# Nanobody mutations at an acidic surface of LicT

The binding site on LicT, a transcription antiterminator from Bacillota, is rich in glutamate and aspartate, interspersed with methionine, isoleucine and polar side chains. A binder must make up for the water it displaces from these carboxylates while fitting the uncharged groups between them. Here a nanobody is mutated against that site, and each trial is compared with the template, the best design so far. All structures and outcomes come from computation, with no binding measured.

Target sequence: MQIKKVLNNNVVVVETADQKEMIVMGRGIAFQKKTGDFIQEELIEKTFILETAALSEKLKELLSDIPLAHLRVADDIVQYAQEKLETDLKENIYLTLTDHVNFAISRYKKGFI

Starting nanobody: QVKLEESGGGSVQTGGSLRLTCAASGRTSRVQAMGWFRQAPGKEREFVSGILLSVGATGYADSVKGRFTISRDNAKNTVDLQMNSLKPEDTAIYYCAAHNRESLQILREGGKYWGQGTQVTVSS

This is the structural model for those sequences.
């Protein structure tokens, strides 16, 4: 998987062999990497296939600004919900939940210590 | 709700080869990572190899790098472990493991779902 864009140290956009974009997340996955480089695949923690241009841009913006720890919490919540509901959640629900979880954690840390 | 069944275990001489297969059934759409662990008599279970089903990324324990190859067949919901250049130290019960997280690092810590295990014996 070849890096198309680095969003932050833990999040990259890659291009697959069939020219589809994916967002790939993992701790340090972009460390000392740039566009055109290949990722260390052992560092992958989550991938997102970008199905529409609108969802792609919103997801890139969201994931570029969120601390990895907050993304991990959101992913755990989604995985738990999908297990308990016995269904796959749509990508726009994932985005909305992730944004709300990150906002809640950020306000808690800033405002209530 | 995920069932894992191992096959392909057996006995082989030092330097020989075996191929293990793990078949996943049930709610496999949530399985994101699969791999192999092993446990020798009197030892703790250890990670051997893993693969991410979506992208095919692989990881190996240092003790098996260059000798073992993990592969997947998503159409069959199977993962194979090709074990070459086997040594007596590779003698163990081999367990298939699966996880619903798309991370080799998490899988290395242990699976969410486990098979019953298959014996691999390497004689000198």
């Amino acid at each position: 998987m070849q890096i198309k864009k680095v969003l932050n140290n833990n999040v990259v956009v890659v291009e697959t062999a069939d020219q589809k974009e994916m967002i790939v997340m993992g701790r340090g996955i972009a460390f000392q990497k740039k566009t055109g480089d290949f990722i260390q695949e052992e560092l992958i923690e989550k991938t997102f296939i970008l199905e529409t241009a609108a969802l792609s841009e919103k997801l890139k913006e969201l994931l570029s600004d969120i601390p990895l720890a907050h993304l991990r919490v959101a992913d755990d919540i989604v995985q738990y919900a999908q297990e308990k509901l016995e269904t796959d959640l749509k990508e726009n629900i994932y985005l909305t939940l992730t944004d709300h979880v990150n906002f809640a954690i950020s306000r808690y840390k800033k405002g209530f210590i | 709700q995920v069932k894992l069944e191992e096959s392909g275990g057996g006995s082989v001489q030092t330097g020989g080869s075996l191929r293990l297969t793990c078949a996943a059934s049930g709610r496999t759409s949530r399985v994101q990572a699969m791999g192999w662990f092993r446990q020798a008599p009197g030892k703790e279970r250890e990670f051997v190899s893993g693969i991410l089903l979506s992208v095919g990324a692989t990881g190996y324990a240092d003790s098996v790098k260059g000798r073992f190859t993990i592969s997947r067949d998503n159409a069959k919901n199977t993962v194979d472990l090709q074990m070459n250049s086997l040594k007596p130290e590779d003698t163990a019960i081999y367990y298939c493991a699966a996880h619903n997280r798309e991370s080799l690092q998490i899988l290395r810590e242990g699976g969410k779902y486990w098979g019953q295990g298959t014996q691999v014996t390497v004689s000198s």

Numbering runs sequentially along each chain and follows no antibody scheme. In the starting model, the nanobody's CDR1 loop meets target residues Gln82, Glu83 and Glu86, while CDR2 lies against Met1, Met22, Glu41, Ile44 and Thr47. CDR3 spans the target's Glu45–Thr47 strand and the helix bearing Asp75, Asp76 and Glu83.

## Trial 1: Arg101Gln

Arg101Gln, in CDR3, is predicted to diminish binding. The arginine forms salt bridges with target Asp75 and Asp76, whereas the glutamine variant cannot be placed reliably on LicT. Glutamine is polar but neutral, which suggests that these aspartates need a positive partner.

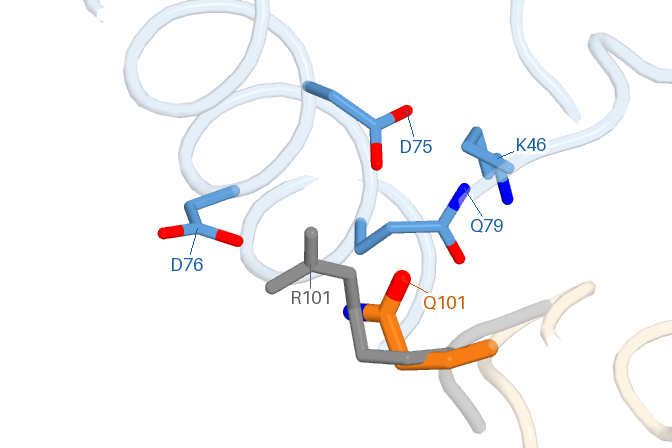
Arg101Gln near target Lys46, Asp75, Asp76 and Gln79, with the old side chain gray, the new one orange and target residues blue. Here and below, any dashes link polar atoms that lie close in one sampled model; the text goes by what most predictions agree on, which may be fewer bonds.

## Trial 2: Val55Asp, Asn100Phe and Ser103Asp

Together, Val55Asp in CDR2 and Asn100Phe and Ser103Asp in CDR3 are expected to hurt greatly. In the template, Val55 packs against target Met1, Met22 and Thr47, Asn100 grazes Gln79 and Glu83, and Ser103 rests on Glu45. No dependable complex emerges for the variant. Carboxylates beside methionines and a glutamate are plausible liabilities, although no single mutation can be blamed.

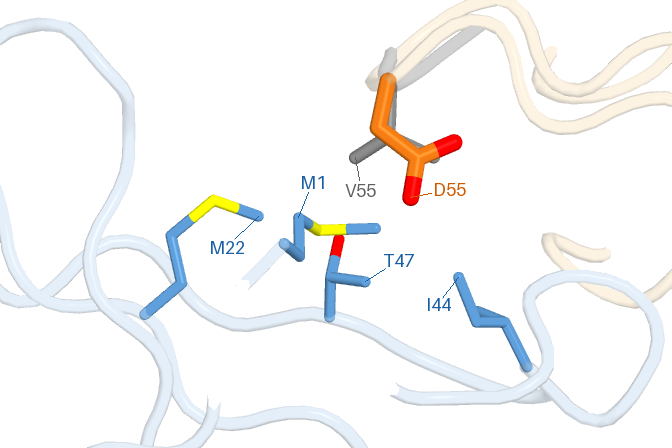
Val55Asp near target Met1, Met22, Ile44 and Thr47, with the variant laid onto the earlier design's pose.

## Trial 3: Ser54Lys

Ser54Lys, in CDR2, is predicted to boost binding substantially and enters the template. Serine only brushes target Thr47, while lysine hydrogen-bonds to both its backbone and its side chain. The longer reach apparently outweighs any repulsion from the target's nearby Lys46.

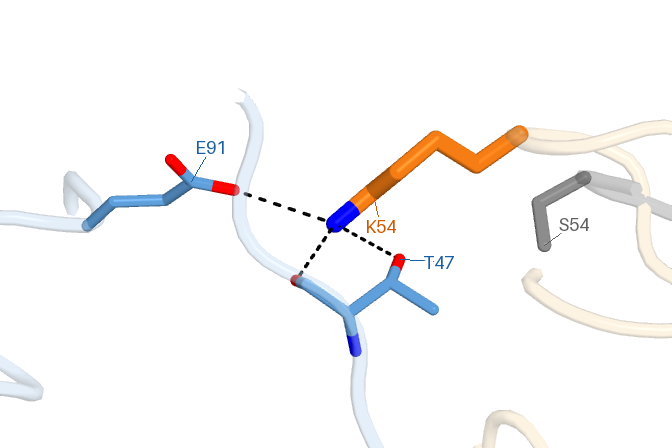
Ser54Lys with target Thr47 and Glu91.

## Trial 4: Lys54Phe and Glu102His

A large loss of binding is predicted for Lys54Phe with Glu102His. The template's Lys54 and CDR3 residue Glu102 both hydrogen-bond to target Thr47, and Glu102 also packs against Lys46 and Thr47. The variant has no well-defined binding mode. Phenylalanine's ring cannot make those bonds and histidine lacks glutamate's charge, so either mutation could be responsible.

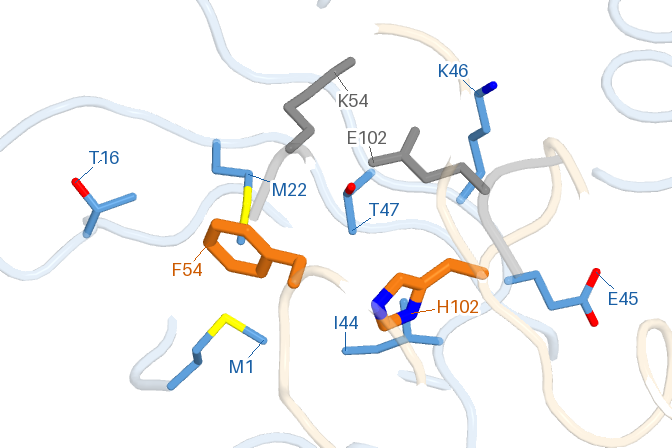
Glu102His and Lys54Phe near target Met1, Met22 and Ile44 through Thr47.

## Trial 5: Arg27Trp, Ser29Asn and Arg30Ile

The CDR1 mutations Arg27Trp, Ser29Asn and Arg30Ile are expected to help, and all three are carried forward. Tryptophan keeps arginine's packing and backbone hydrogen bond at target Glu86 while also covering Gln82 and Thr87. Asn29 preserves serine's hydrogen bond to Asp88, and Ile30 extends the packing from Glu83 to Gln79 and Gln82.

The nanobody also gains hydrogen bonds from its Gln1 backbone to target Glu86 and from Tyr113 to Glu83. Broader packing seems to matter more here than the lost positive charges, though the credit is shared.

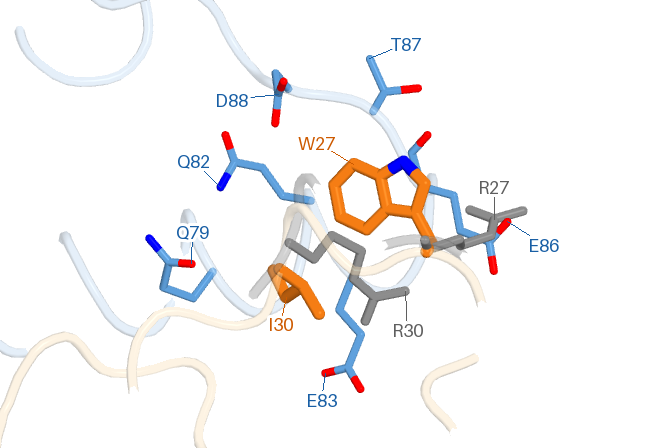
Arg27Trp and Arg30Ile near target Gln79, Gln82, Glu83 and Glu86 through Asp88.

## Trial 6: Ala57Phe

Ala57Phe, in CDR2, is expected to hurt. Alanine packs against target Glu41, and phenylalanine additionally reaches Met1 and Ile44, but the nanobody's Leu104 loses contact with Glu42. The ring may shift the neighboring loop at a cost that its own contacts do not repay.

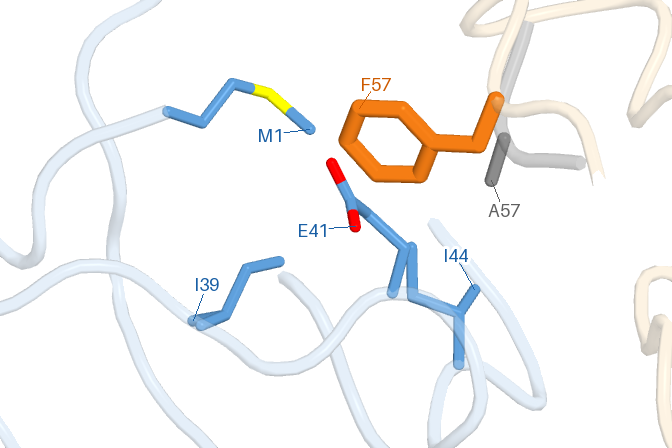
Ala57Phe with target Met1, Ile39, Glu41 and Ile44.

## Trial 7: Arg101Lys and Lys112Arg

Pairing Arg101Lys with Lys112Arg in CDR3 is predicted to boost binding, and both join the template. Lys101 retains the salt bridges to target Asp75 and Asp76. Arg112 keeps the bridge to Glu83 and now also packs against it, as suits a broad, flat guanidinium group. The nanobody's Tyr113 gains packing on Glu83, and Gln105 hydrogen-bonds to the backbone of target Glu42. The two mutations' contributions cannot be separated.

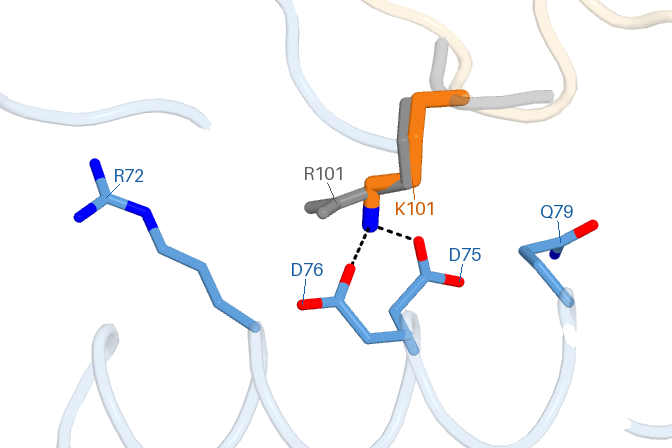
Arg101Lys with target Arg72, Asp75, Asp76 and Gln79.

## Trial 8: Leu52Trp, Val55Met and Lys101Tyr

Leu52Trp, Val55Met and Lys101Tyr are jointly predicted to diminish binding sharply. The template's Leu52 packs against target Ile44, Val55 against the methionines and Thr47, and Lys101 pairs with Asp75 and Asp76. The variant's position on LicT is uncertain. Losing the charge echoes Arg101Gln, but crowding by the larger CDR2 residues could also contribute.

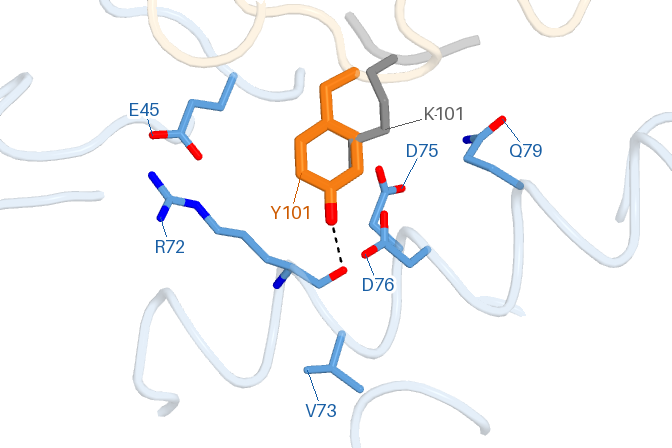
Lys101Tyr near target Glu45, Arg72, Val73, Asp75, Asp76 and Gln79.

## Trial 9: Glu102Tyr

On its own, Glu102Tyr is expected to hurt severely. Glutamate lies against target Lys46 and hydrogen-bonds to the backbone and side chain of Thr47, whereas tyrosine leaves the model without a credible complex. As with histidine, a ring probably cannot reproduce the geometry and charge of the carboxylate.

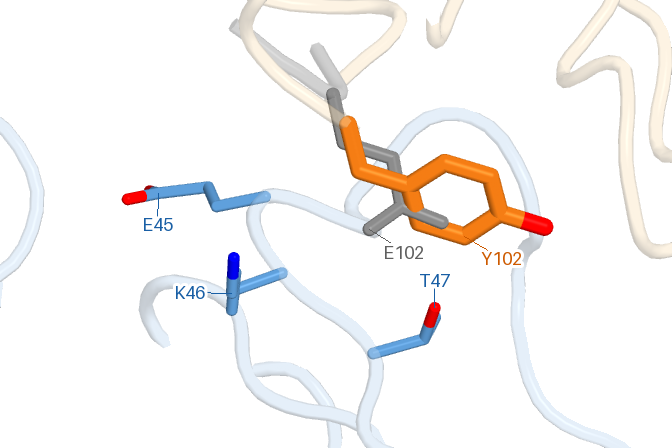
Glu102Tyr with target Glu45, Lys46 and Thr47.

## Trial 10: Trp27Arg and Arg112Lys

Restoring two starting residues, through Trp27Arg and Arg112Lys, is predicted to diminish binding. Arg27 packs against target Glu86 and hydrogen-bonds to the Gln82 backbone, but lacks tryptophan's wider coverage. Lys112 keeps the salt bridge to Glu83 without the packing. The nanobody's Gln1, Ile30 and Tyr113 also lose contacts, suggesting that charge alone does not replace a close fit.

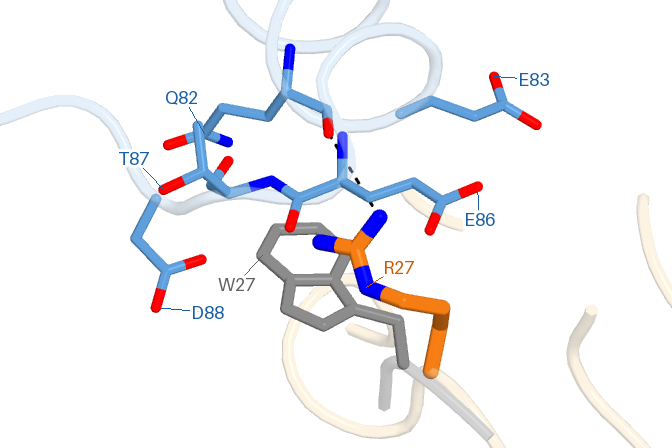
Trp27Arg near target Gln82, Glu83, Glu86, Thr87 and Asp88.

## Trial 11: Val55Ser

Val55Ser is predicted to diminish binding greatly. Valine packs against target Met1, Met22 and Thr47, but serine reaches only Met1. The nanobody's Lys54 trades its hydrogen bond to the Thr47 side chain for packing, and Tyr113 loses packing on Glu83, although Gln105 gains it on Glu42. A small polar residue appears to leave this hydrophobic patch underfilled.

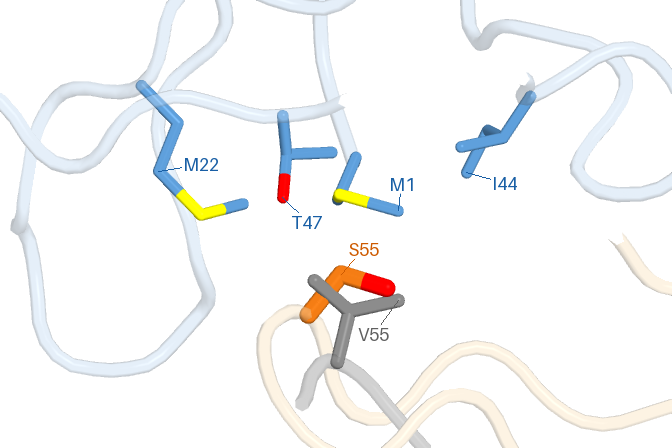
Val55Ser with target Met1, Met22, Ile44 and Thr47.

## Trial 12: Trp27Thr

Trp27Thr is expected to hurt. Threonine still touches target Glu86 but gives up tryptophan's hydrogen bond to that residue's backbone and its packing on Gln82 and Thr87. The nanobody's Gln1 and Asn29 also lose hydrogen bonds, and Arg112 loses packing. The large indole may therefore steady neighboring contacts as well as make its own.

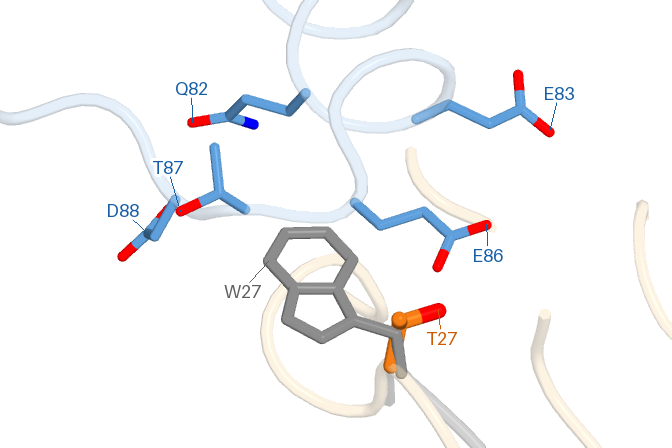
Trp27Thr near target Gln82, Glu83, Glu86, Thr87 and Asp88.

## Trial 13: Asn100Tyr

Asn100Tyr is predicted to leave binding essentially unchanged and is not retained. Asparagine scarcely meets target Gln79 and Glu83, while tyrosine packs against both and Tyr80, and its backbone hydrogen-bonds to Gln79. The nanobody's Arg112 now lies near target Lys84, which may offset the gain, but the contacts do not clearly explain the result.

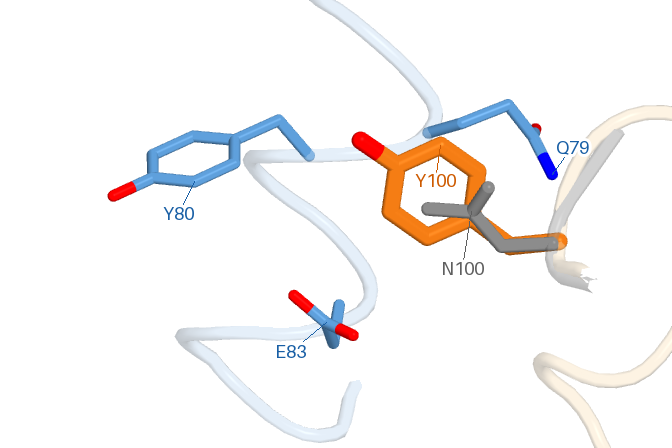
Asn100Tyr with target Gln79, Tyr80 and Glu83.

## Trial 14: Lys101Asn and Glu102His

Combining Lys101Asn and Glu102His is expected to hurt greatly. These mutations remove the cation that pairs with target Asp75 and Asp76 and the carboxylate that bonds to Thr47, and the variant finds no convincing placement. Either loss could matter, given the earlier single mutations at both positions.

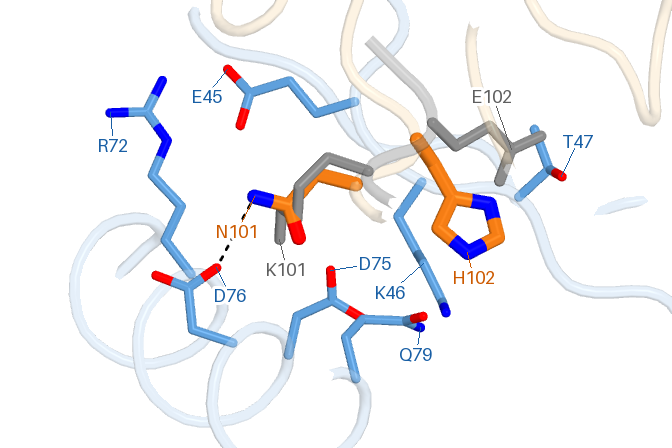
Glu102His and Lys101Asn near target Glu45 through Thr47, Arg72, Asp75, Asp76 and Gln79.

## Trial 15: Trp27Lys and Leu52Arg

A steep fall in binding is predicted for Trp27Lys with Leu52Arg. In the template, Trp27 covers target Gln82, Glu86 and Thr87, and Leu52 meets Ile44. The variant's interface cannot be modelled with confidence. Arginine and threonine at position 27 both allowed a defined complex, so a charge against hydrophobic Ile44 is a plausible, though unisolated, cause.

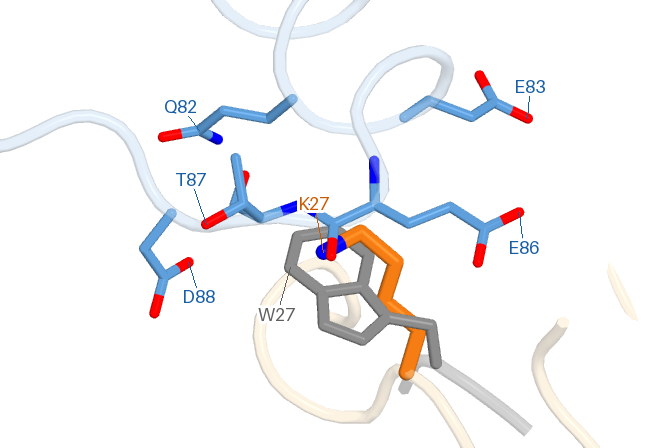
Trp27Lys near target Gln82, Glu83, Glu86, Thr87 and Asp88.

## Trial 16: Asn29Tyr and Tyr113Lys

Asn29Tyr with Tyr113Lys is predicted to diminish binding. Tyr29 replaces the hydrogen bond to target Asp88 with bonds to the Glu86 and Thr87 backbones and packing on Thr87 and Asp88. Despite its charge, Lys113 makes no stable contact where tyrosine packed against and bonded to Glu83. The nanobody's Gln1 and Trp27 also lose contacts, while Gln105 gains one. Either mutation may underlie the net loss.

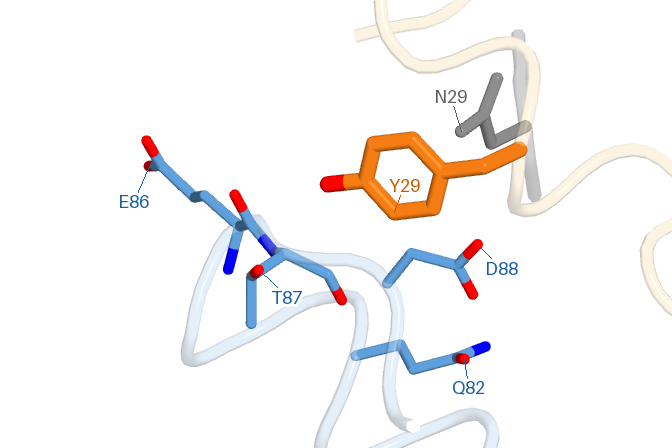
Asn29Tyr with target Gln82, Glu86, Thr87 and Asp88.

## Trial 17: Arg112Gln

Arg112Gln is expected to hurt. Arginine both packs against and salt-bridges target Glu83, whereas glutamine keeps no lasting contact with LicT. The nanobody's Tyr113 also loses its packing on Glu83. A shorter, neutral side chain appears unable to hold this arrangement together.

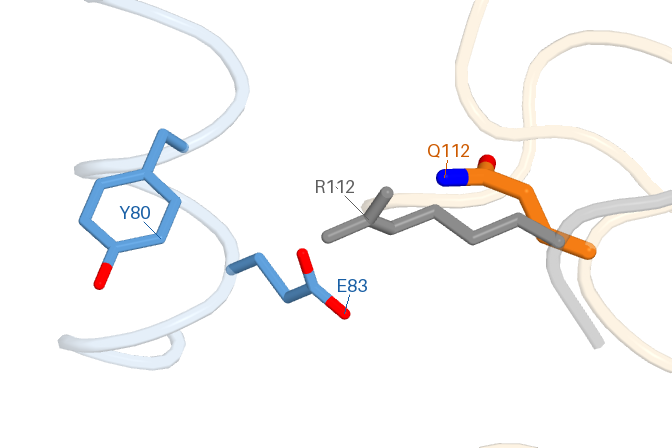
Arg112Gln with target Tyr80 and Glu83.

## Trial 18: Arg112Val

Arg112Val is predicted to diminish binding. Valine loses arginine's salt bridge and packing at target Glu83, and the adjacent Tyr113 again loses its packing there. Because polar and nonpolar replacements behave alike, the position probably depends on charge and reach.

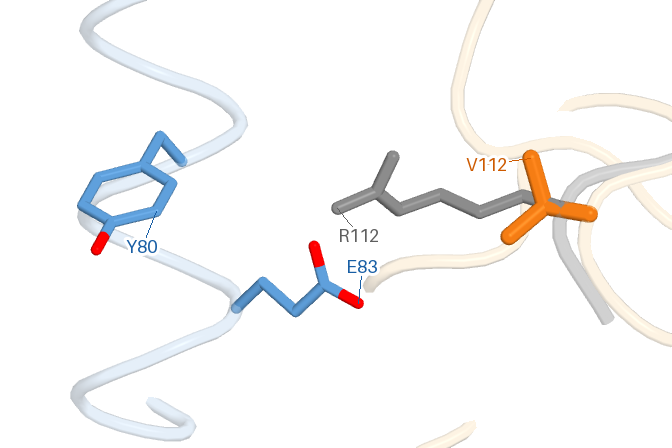
Arg112Val with target Tyr80 and Glu83.

## The resulting design

The best design is the template from trial 7, carrying Arg27Trp, Ser29Asn, Arg30Ile, Ser54Lys, Arg101Lys and Lys112Arg. Its interface is modelled with confidence, and it is predicted to bind far better than the starting nanobody.

Final sequence: QVKLEESGGGSVQTGGSLRLTCAASGWTNIVQAMGWFRQAPGKEREFVSGILLKVGATGYADSVKGRFTISRDNAKNTVDLQMNSLKPEDTAIYYCAAHNKESLQILREGGRYWGQGTQVTVSS

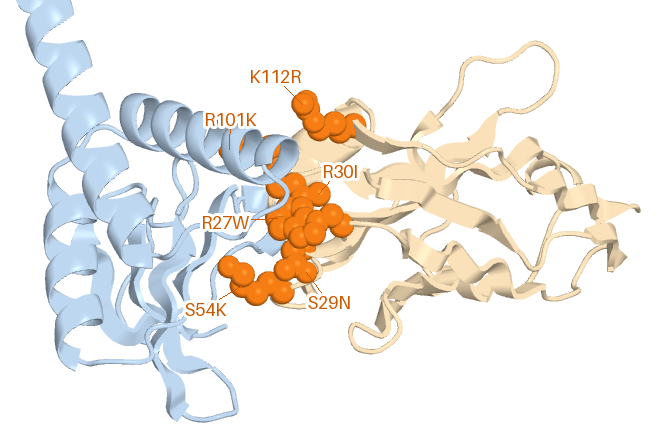
The whole final complex, with the target pale blue, the binder pale orange and side chains that differ from the start as orange spheres.

## What LicT wants from a binder

The predictions favor charge at specific points. Nanobody position 101 needs a cation for target Asp75 and Asp76, and position 112 does best with arginine, alongside Tyr113, at Glu83. Target Thr47 is best served by hydrogen bonds from the binder's Lys54 and Glu102.

Elsewhere, the models favor a close fit by uncharged side chains. The binder's compact, hydrophobic Val55 suits target Met1 and Met22, with Leu52 against Ile44 and a small residue at position 57. In CDR1, the large ring of Trp27, accompanied by Asn29 and Ile30, covers the target between Gln79 and Asp88.

The changes to avoid are neutral residues at binder positions 101 and 112, rings at 57 and 102, a small polar residue at 55 and a smaller side chain at 27. Neither extra positive charge nor extra contact area reliably improves predicted binding on this acidic surface.